Q: What is the target, and where does the antibody sit?

A: It is VapC9, an archaeal PIN-like domain protein. The antibody Fv is modelled against a helical surface with hydrophobic, polar and positively charged side chains. All structures and effects here are computed predictions, not measurements.

Q: The starting sequences, with heavy chain (HC) and light chain (LC) each numbered sequentially, are these.

Target: MKKKKVILDTNFLLIPGQFKIDIFTQIENLVKEPIVLCIINKSIKELNQLAVVGKEKDRFAAKLALVLIRQKNLKTLNSFATKRSVDDIIVRKADNNTYVATQDKALRKRLREKKAKIIGMRQKKYLVII

Antibody: VH: QVQLQQSGAELARPGASVKLSCKATGYTFTDYFIQWVKQRPGQGMEWIGAIIPEKGAARYTQKFKGKATLTADKSSSTAFMQLRSLASEDSAVYYCARGSLQNVFETPRYWGQGTTLTVSS VL: QAVVTQESALTTSPGETVTLTCRSSTGAVDDEHFANWVQEKPDHLFTGLIGGTSNRYPGVPARFSGSLIGDKAALTITGAQTEDEAIYFCALFYDGIWVFGGGTKLTVL

Here is the predicted structure of the unmutated complex.
């Protein structure tokens, strides 16, 4: 059985702590096929940096994100291209078999060119496929 | 080999400032963060704060805001802690320790040897 | 700020199982406190043992284990050895701040 990849960007993983939304249950309900939840290894570093030196609400959200990454067994997609941004890495890994969860308008535009499906949040409340 | 080499013992007067150093070797300095811990004789340890050398960003516990300033020099792979307005309660051993940016919840495995600060009138 | 409390001293014998505990003044210790255990040996030799409640660092002997027991974090040494005589500190994570306990002096006779 071939699973679809769902790649979450760093800021999307902050949503559970920022808005008290269970994004994982909503993604599972939204995507009607087998999925594997993924994160870029560089996003883990960014979340850890936020947990150490971020502003108070961002530290809480980053801590929760790091806990959820372990609890939900997110697959880490490694990149050794240390100069590339997380967004660049996501675009390089995206294809028509990929969902990307992101609120970033610029990243969304690049992802449409790769024919990846996009998951976003509406009204700070619920997730949709865009 | 990961090693954190701290500067030597310091003697200071009340009201002065001191700058302690922590030189890192055996790893890529900017891939980790540096934490600082205070230990008074016969007492437990107090976490002071941390710095991320890659960003230069630092964070402090409330008790040490205004007392401590954390900096890092990437070219020399050295972290610094400046303590100002020294008082007798600042007499302690100060440790630096390396924190992981892959899991901030891991115990610091590598610690410096400590720098003893004595504040006397 | 939270206060973290440990036994001041414990005595055990080689081969015995001993459990050190770590209590929080704010309530029950859970996985969100990411309990850490650090060993201090003579000459200020600090070594991290356990992070995230139960995650042992590579190279730390398997006799060291971390857990939650009741409302406390715990470090269990199964089959203590004479070289385990040390001071053991726990640290609990509160919103990006680590709060250390006072340390437990473990004597192995």
């Amino acid at each position: 059985m071939k699973k679809k990849k769902v790649i979450l960007d760093t800021n999307f993983l902050l949503i559970p702590g920022q808005f008290k939304i269970d994004i994982f249950t909503q993604i599972e309900n939204l995507v009607k096929e087998p999925i594997v939840l993924c994160i870029i290894n560089k996003s883990i570093k960014e979340l850890n940096q936020l947990a150490v030196v971020g502003k108070e609400k961002d530290r809480f959200a980053a801590k929760l994100a790091l806990v959820l990454i372990r609890q939900k067994n997110l697959k880490t997609l490694n990149s050794f291209a240390t100069k590339r941004s997380v967004d660049d890495i996501i675009v390089r890994k995206a294809d028509n078999n990929t969902y990307v969860a992101t609120q970033d308008k610029a990243l969304r535009k690049r992802l449409r060119e790769k024919k990846a499906k996009i998951i976003g949040m509406r009204q700070k409340k619920y997730l949709v496929i865009i | 080999q990961v090693q954190l080499q701290q500067s030597g013992a310091e003697l200071a007067r009340p009201g002065a400032s001191v700058k302690l150093s922590c030189k890192a070797t055996g790893y890529t300095f900017t891939d980790y963060f540096i934490q600082w811990v205070k230990q008074r004789p016969g007492q437990g340890m107090e976490w002071i704060g941390a710095i991320i050398p890659e960003k230069g960003a630092a964070r402090y516990t409330q008790k040490f805001k205004g007392k401590a300033t954390l900096t890092a020099d990437k070219s020399s792979s050295t972290a610094f802690m400046q303590l100002r307005s020294l008082a007798s309660e600042d007499s302690a051993v100060y440790y630096c320790a390396r924190g992981s940016l892959q899991n901030v919840f891991e115990t610091p495995r590598y610690w410096g040897q400590g720098t003893t600060l004595t504040v006397s009138s | 700020q939270a206060v973290v409390t440990q036994e001041s001293a414990l005595t055990t014998s080689p081969g015995e199982t001993v459990t050190l505990t770590c209590r929080s003044s704010t309530g029950a210790v859970d996985d969100e406190h990411f309990a850490n255990w650090v060993q201090e040996k003579p000459d200020h030799l600090f070594t991290g043992l356990i992070g995230g409640t139960s995650n042992r660092y590579p190279g730390v002997p398997a006799r060291f284990s971390g857990s939650l027991i009741g409302d406390k974090a715990a470090l269990t040494i199964t089959g203590a050895q004479t070289e385990d005589e040390a001071i053991y500190f726990c640290a609990l994570f509160y919103d990006g701040i680590w709060v250390f306990g006072g340390g437990t002096k473990l004597t192995v006779l």

What do HC I52V and A58T do?

A: In CDR-H2, I52 rests against target Q49 and V53, while A58 grazes V53. The predicted effect is positive, and both substitutions enter the parent sequence. The new residues keep those contacts. HC R59 takes over from HC F33 against target V52, and HC E54 loses its hydrogen bond to target Q49. The smaller valine may let the loop settle differently, but neither substitution is isolated.

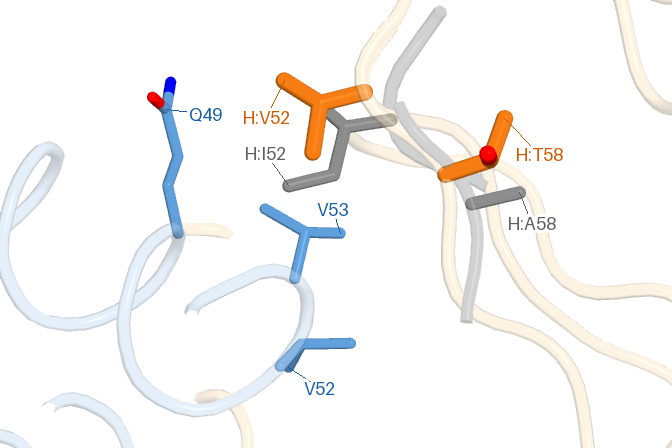
HC I52V and A58T near target Q49, V52 and V53, with old side chains gray, new ones orange and target residues blue. Dashes in these pictures mark polar contacts in a single prediction; only those that persist from model to model count as bonds in the text.

Q: What about HC D31E with LC E32L?

A: HC D31 forms a salt bridge with target K45. LC E32 forms one with target K63, also packing against it and making a backbone hydrogen bond. The predicted effect is neutral, so the parent sequence stays. E31 keeps its bridge, while L32 trades the other for packing on target V67, perhaps an even exchange.

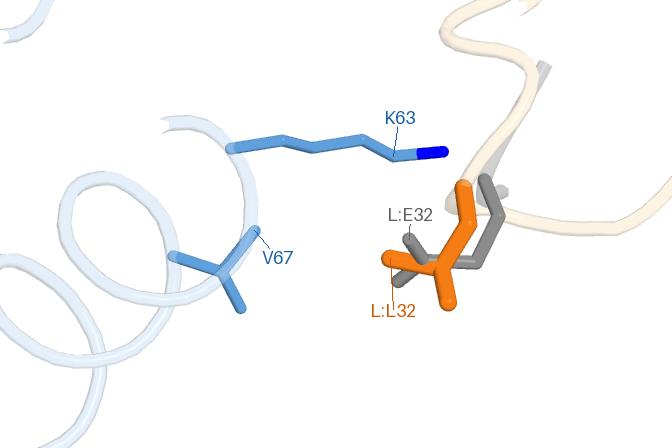
LC E32L beside target K63 and V67.

Q: And HC A57K with G99R?

A: A57 touches target V53, and G99, in CDR-H3, has no lasting target contact. This pair has a positive predicted effect and is carried forward. K57 still lies against V53, and R99 makes no stable contact. HC F33 regains target V52, while LC E32 loses its backbone hydrogen bond. These contacts do not clearly explain the gain.

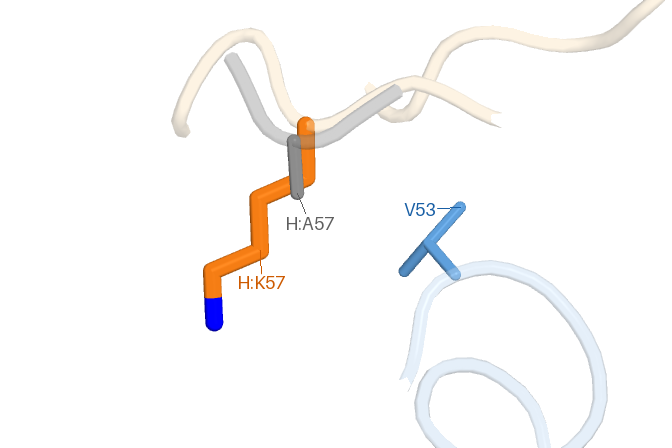
HC A57K beside target V53.

Q: How do HC L101F and N103Y fare?

A: L101 packs against target Q49 and hydrogen-bonds through its backbone to target N48, which N103 only brushes. The predicted effect is strongly negative. F101 keeps both contacts and adds target K45, while Y103 remains peripheral. Two added rings may strain CDR-H3, though the contacts show no cause.

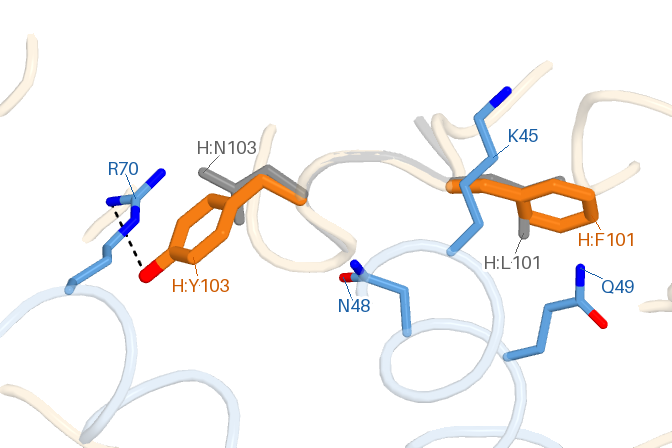
HC L101F and N103Y with target K45, N48, Q49 and R70.

Q: What happens with HC T58L and Q102Y?

A: T58 skims target V53. Q102 lies against target K45, with a backbone hydrogen bond to target N48. The predicted effect is negligible, and neither is kept. Y102 extends its packing to target N41, while L58 stays at the margin.

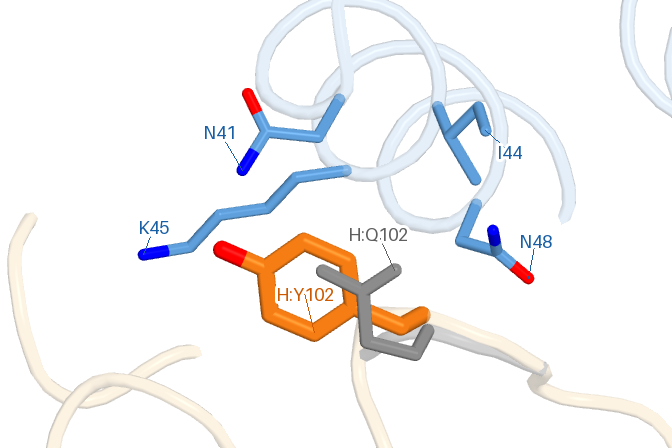
HC Q102Y with target N41, I44, K45 and N48.

Q: What does HC V104P do?

A: V104 packs against target N48 and V52 and makes a backbone hydrogen bond to N48. The predicted effect is severely negative. No reliable pose emerges. Proline lacks a backbone NH and restricts the loop's shape, which this parent sequence may not accommodate.

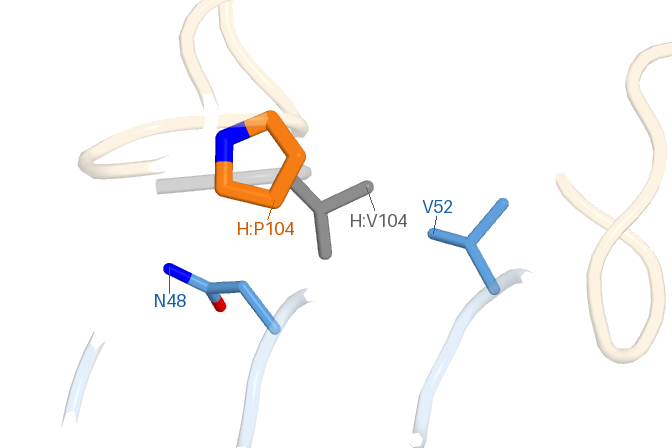
HC V104P near target N48 and V52.

Q: What about LC E32Q and D95Q?

A: E32 forms a salt bridge with target K63. D95, in CDR-L3, holds target R59 by a salt bridge and a backbone hydrogen bond. Here the predicted effect is negative. Both glutamines make hydrogen bonds, but both bridges vanish, as does the bond from HC R59 to the backbone of target V52. Since the variant with E32L loses the K63 bridge without harm, D95 is the likelier cause.

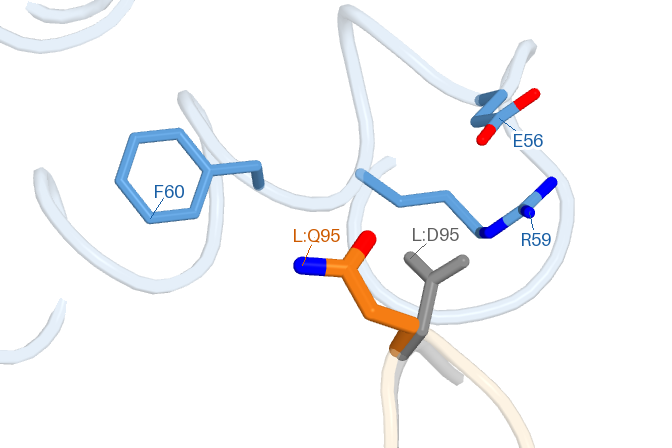
LC D95Q with target E56, R59 and F60.

Q: And LC F34Y with D95E?

A: F34 packs against target K63 and V67, and D95 pairs with target R59. The variant's predicted effect is negative. Y34 makes only glancing contact, and LC F93 leaves target K63. E95 keeps the salt bridge but loses the backbone hydrogen bond and sits near the like-charged target E56. Either looser packing or the longer acid could be responsible.

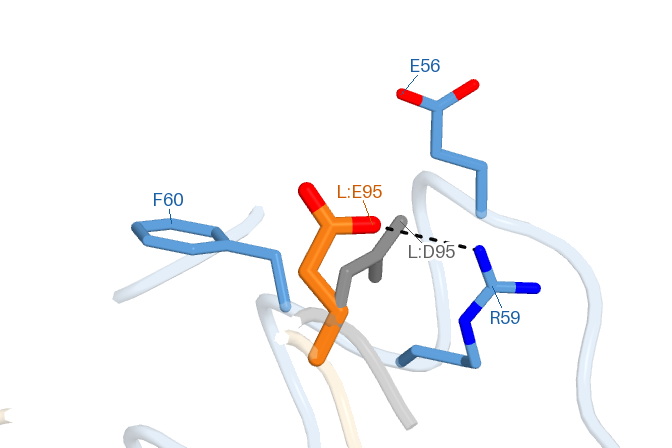
LC D95E with target E56, R59 and F60.

Q: How do HC T58Y and R59D fare?

A: T58 scarcely meets target V53. HC R59 hydrogen-bonds to the backbone of target V52 and packs against target V52, V53 and R59, despite sharing that arginine's charge. A large negative effect is predicted. The model finds no dependable pose. Aspartate probably cannot replace arginine's reach and packing, though the bulky tyrosine may also interfere.

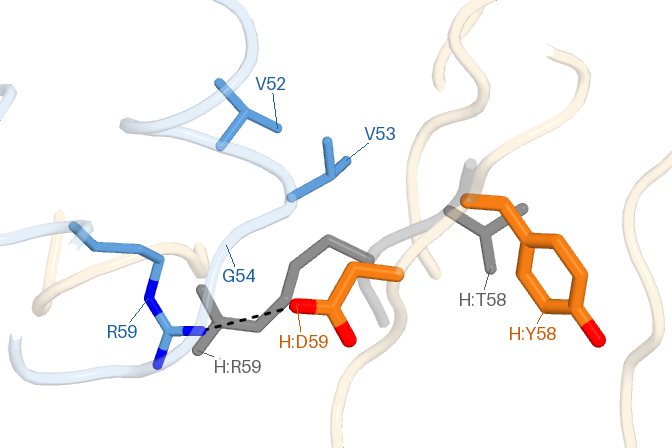
HC R59D and T58Y near target V52, V53 and R59.

Q: What about HC F33L with V104P?

A: Both original residues touch target V52, and V104 also packs against and hydrogen-bonds to target N48. The predicted effect is strongly negative. The pose is uncertain, as with V104P alone, so little can be learned about F33L.

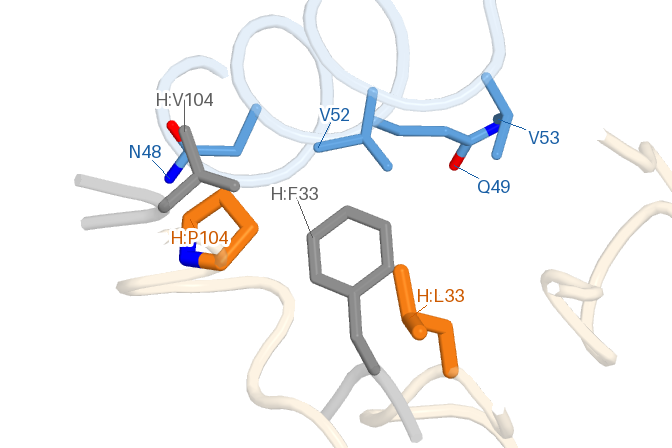
HC V104P and F33L near target N48, Q49, V52 and V53.

Q: And HC K57A with V104P?

A: K57 rests on target V53, and V104 on target N48 and V52. For this pair, the predicted effect is sharply negative. There is no trustworthy pose, and the proline could account for that by itself.

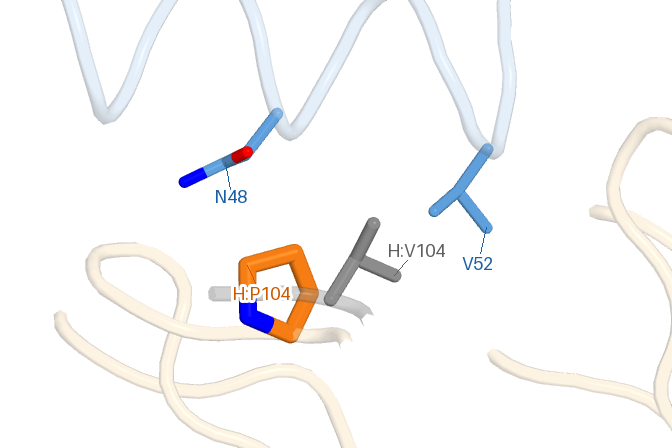
HC V104P beside target N48 and V52.

Q: What do HC Q102Y and LC E32L do together?

A: Q102 contacts target K45 and N48, and E32 forms its salt bridge with target K63. Their predicted effect is positive, and both join the parent sequence. Y102 adds target N41, while L32 lightly touches target K63 and V67. Target K45 gains a backbone hydrogen bond from HC T30 and a salt bridge from HC E54, which may explain the benefit. Each substitution appears earlier in a neutral pair, so its partner or background seems to matter.

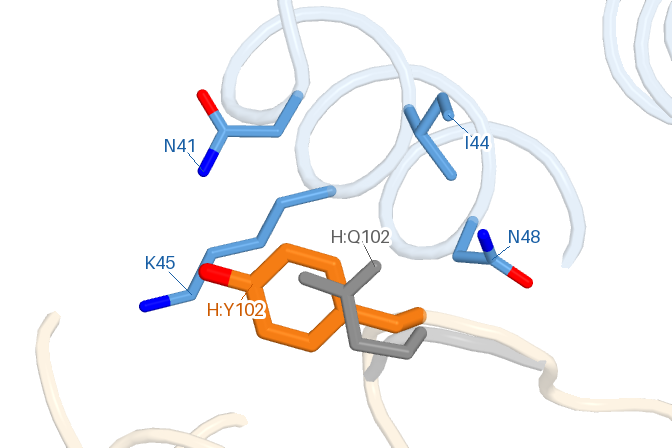
HC Q102Y with target N41, I44, K45 and N48.

Q: What does HC V104P do in this parent sequence?

A: V104 still packs against target N48 and V52, with its backbone hydrogen bond to N48. The predicted effect is positive, and the proline is kept. P104 lies against target L66. HC S100 now makes a backbone hydrogen bond to target N48, and target R70 gains packing from HC F105 and a salt bridge from LC D31. HC T30 and D31 lose their bonds to target K45, and HC R59 its bond to target V52.

The only differences from the earlier single V104P variant are HC Y102 and LC L32. One or both apparently allow an arrangement that suits proline.

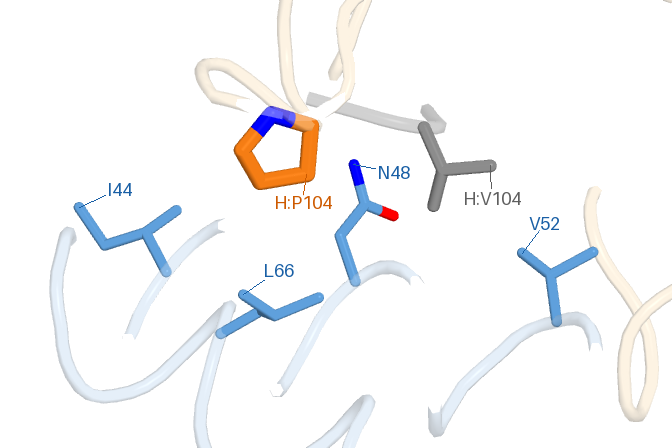
HC V104P with target I44, N48, V52 and L66.

Q: What about HC P104I with LC D31E?

A: P104 touches target L66, and LC D31 pairs with target R70. The predicted effect is negative, leaving the parent sequence unchanged. I104 recovers valine's contacts, and the bonds from HC T30, D31 and R59 return. However, LC E31 has no steady partner, HC F105 leaves target R70, and HC F33 and S100 leave target N48. The interface seems to revert to its earlier arrangement, though either substitution could contribute.

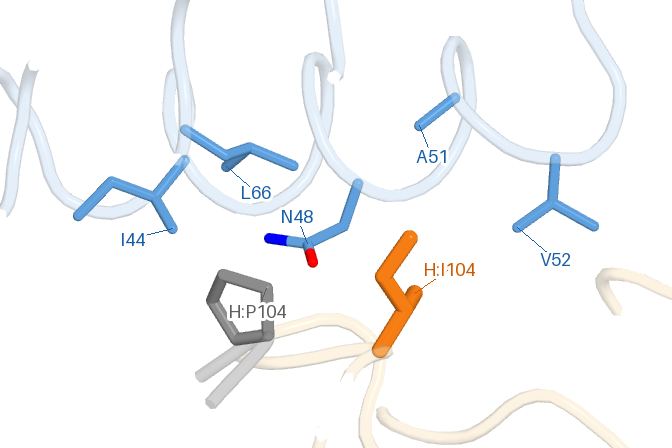
HC P104I with target I44, N48, A51, V52 and L66.

Q: Which design is best overall?

A: It carries HC I52V, A57K, A58T, G99R, Q102Y and V104P, plus LC E32L. Its modelled interface is confident, and the predicted effect relative to the start is strongly positive.

Final sequence: VH: QVQLQQSGAELARPGASVKLSCKATGYTFTDYFIQWVKQRPGQGMEWIGAIVPEKGKTRYTQKFKGKATLTADKSSSTAFMQLRSLASEDSAVYYCARRSLYNPFETPRYWGQGTTLTVSS VL: QAVVTQESALTTSPGETVTLTCRSSTGAVDDLHFANWVQEKPDHLFTGLIGGTSNRYPGVPARFSGSLIGDKAALTITGAQTEDEAIYFCALFYDGIWVFGGGTKLTVL

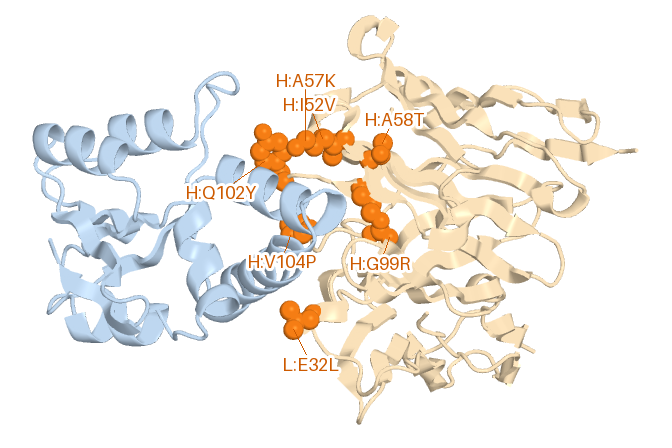
The whole final complex, with the target pale blue, the antibody pale orange and side chains that differ from the start as orange spheres.

Q: What does this target want from a binder?

A: The predictions favor hydrophobic cover along its helices: HC F33 and V52 over the patch around target V52 and V53, HC L101 and Y102 along target K45, and LC L32, F34 and F93 around target K63. Target N48 takes backbone hydrogen bonds from CDR-H3.

They also favor acids facing the positive charges, with HC E54 at target K45, LC D95 at target R59 and LC D31 at target R70. Both LC positions fare better as aspartate, although those comparisons involve paired substitutions. Target K63 does not appear to need an acid.

The predictions disfavor paired aromatics at HC 101 and 103, tyrosine at LC 34 alongside D95E, and replacing HC R59 with aspartate alongside T58Y. Proline at HC 104 is favored only with HC Y102 and LC L32 in place, so a substitution is best judged in the sequence that will carry it.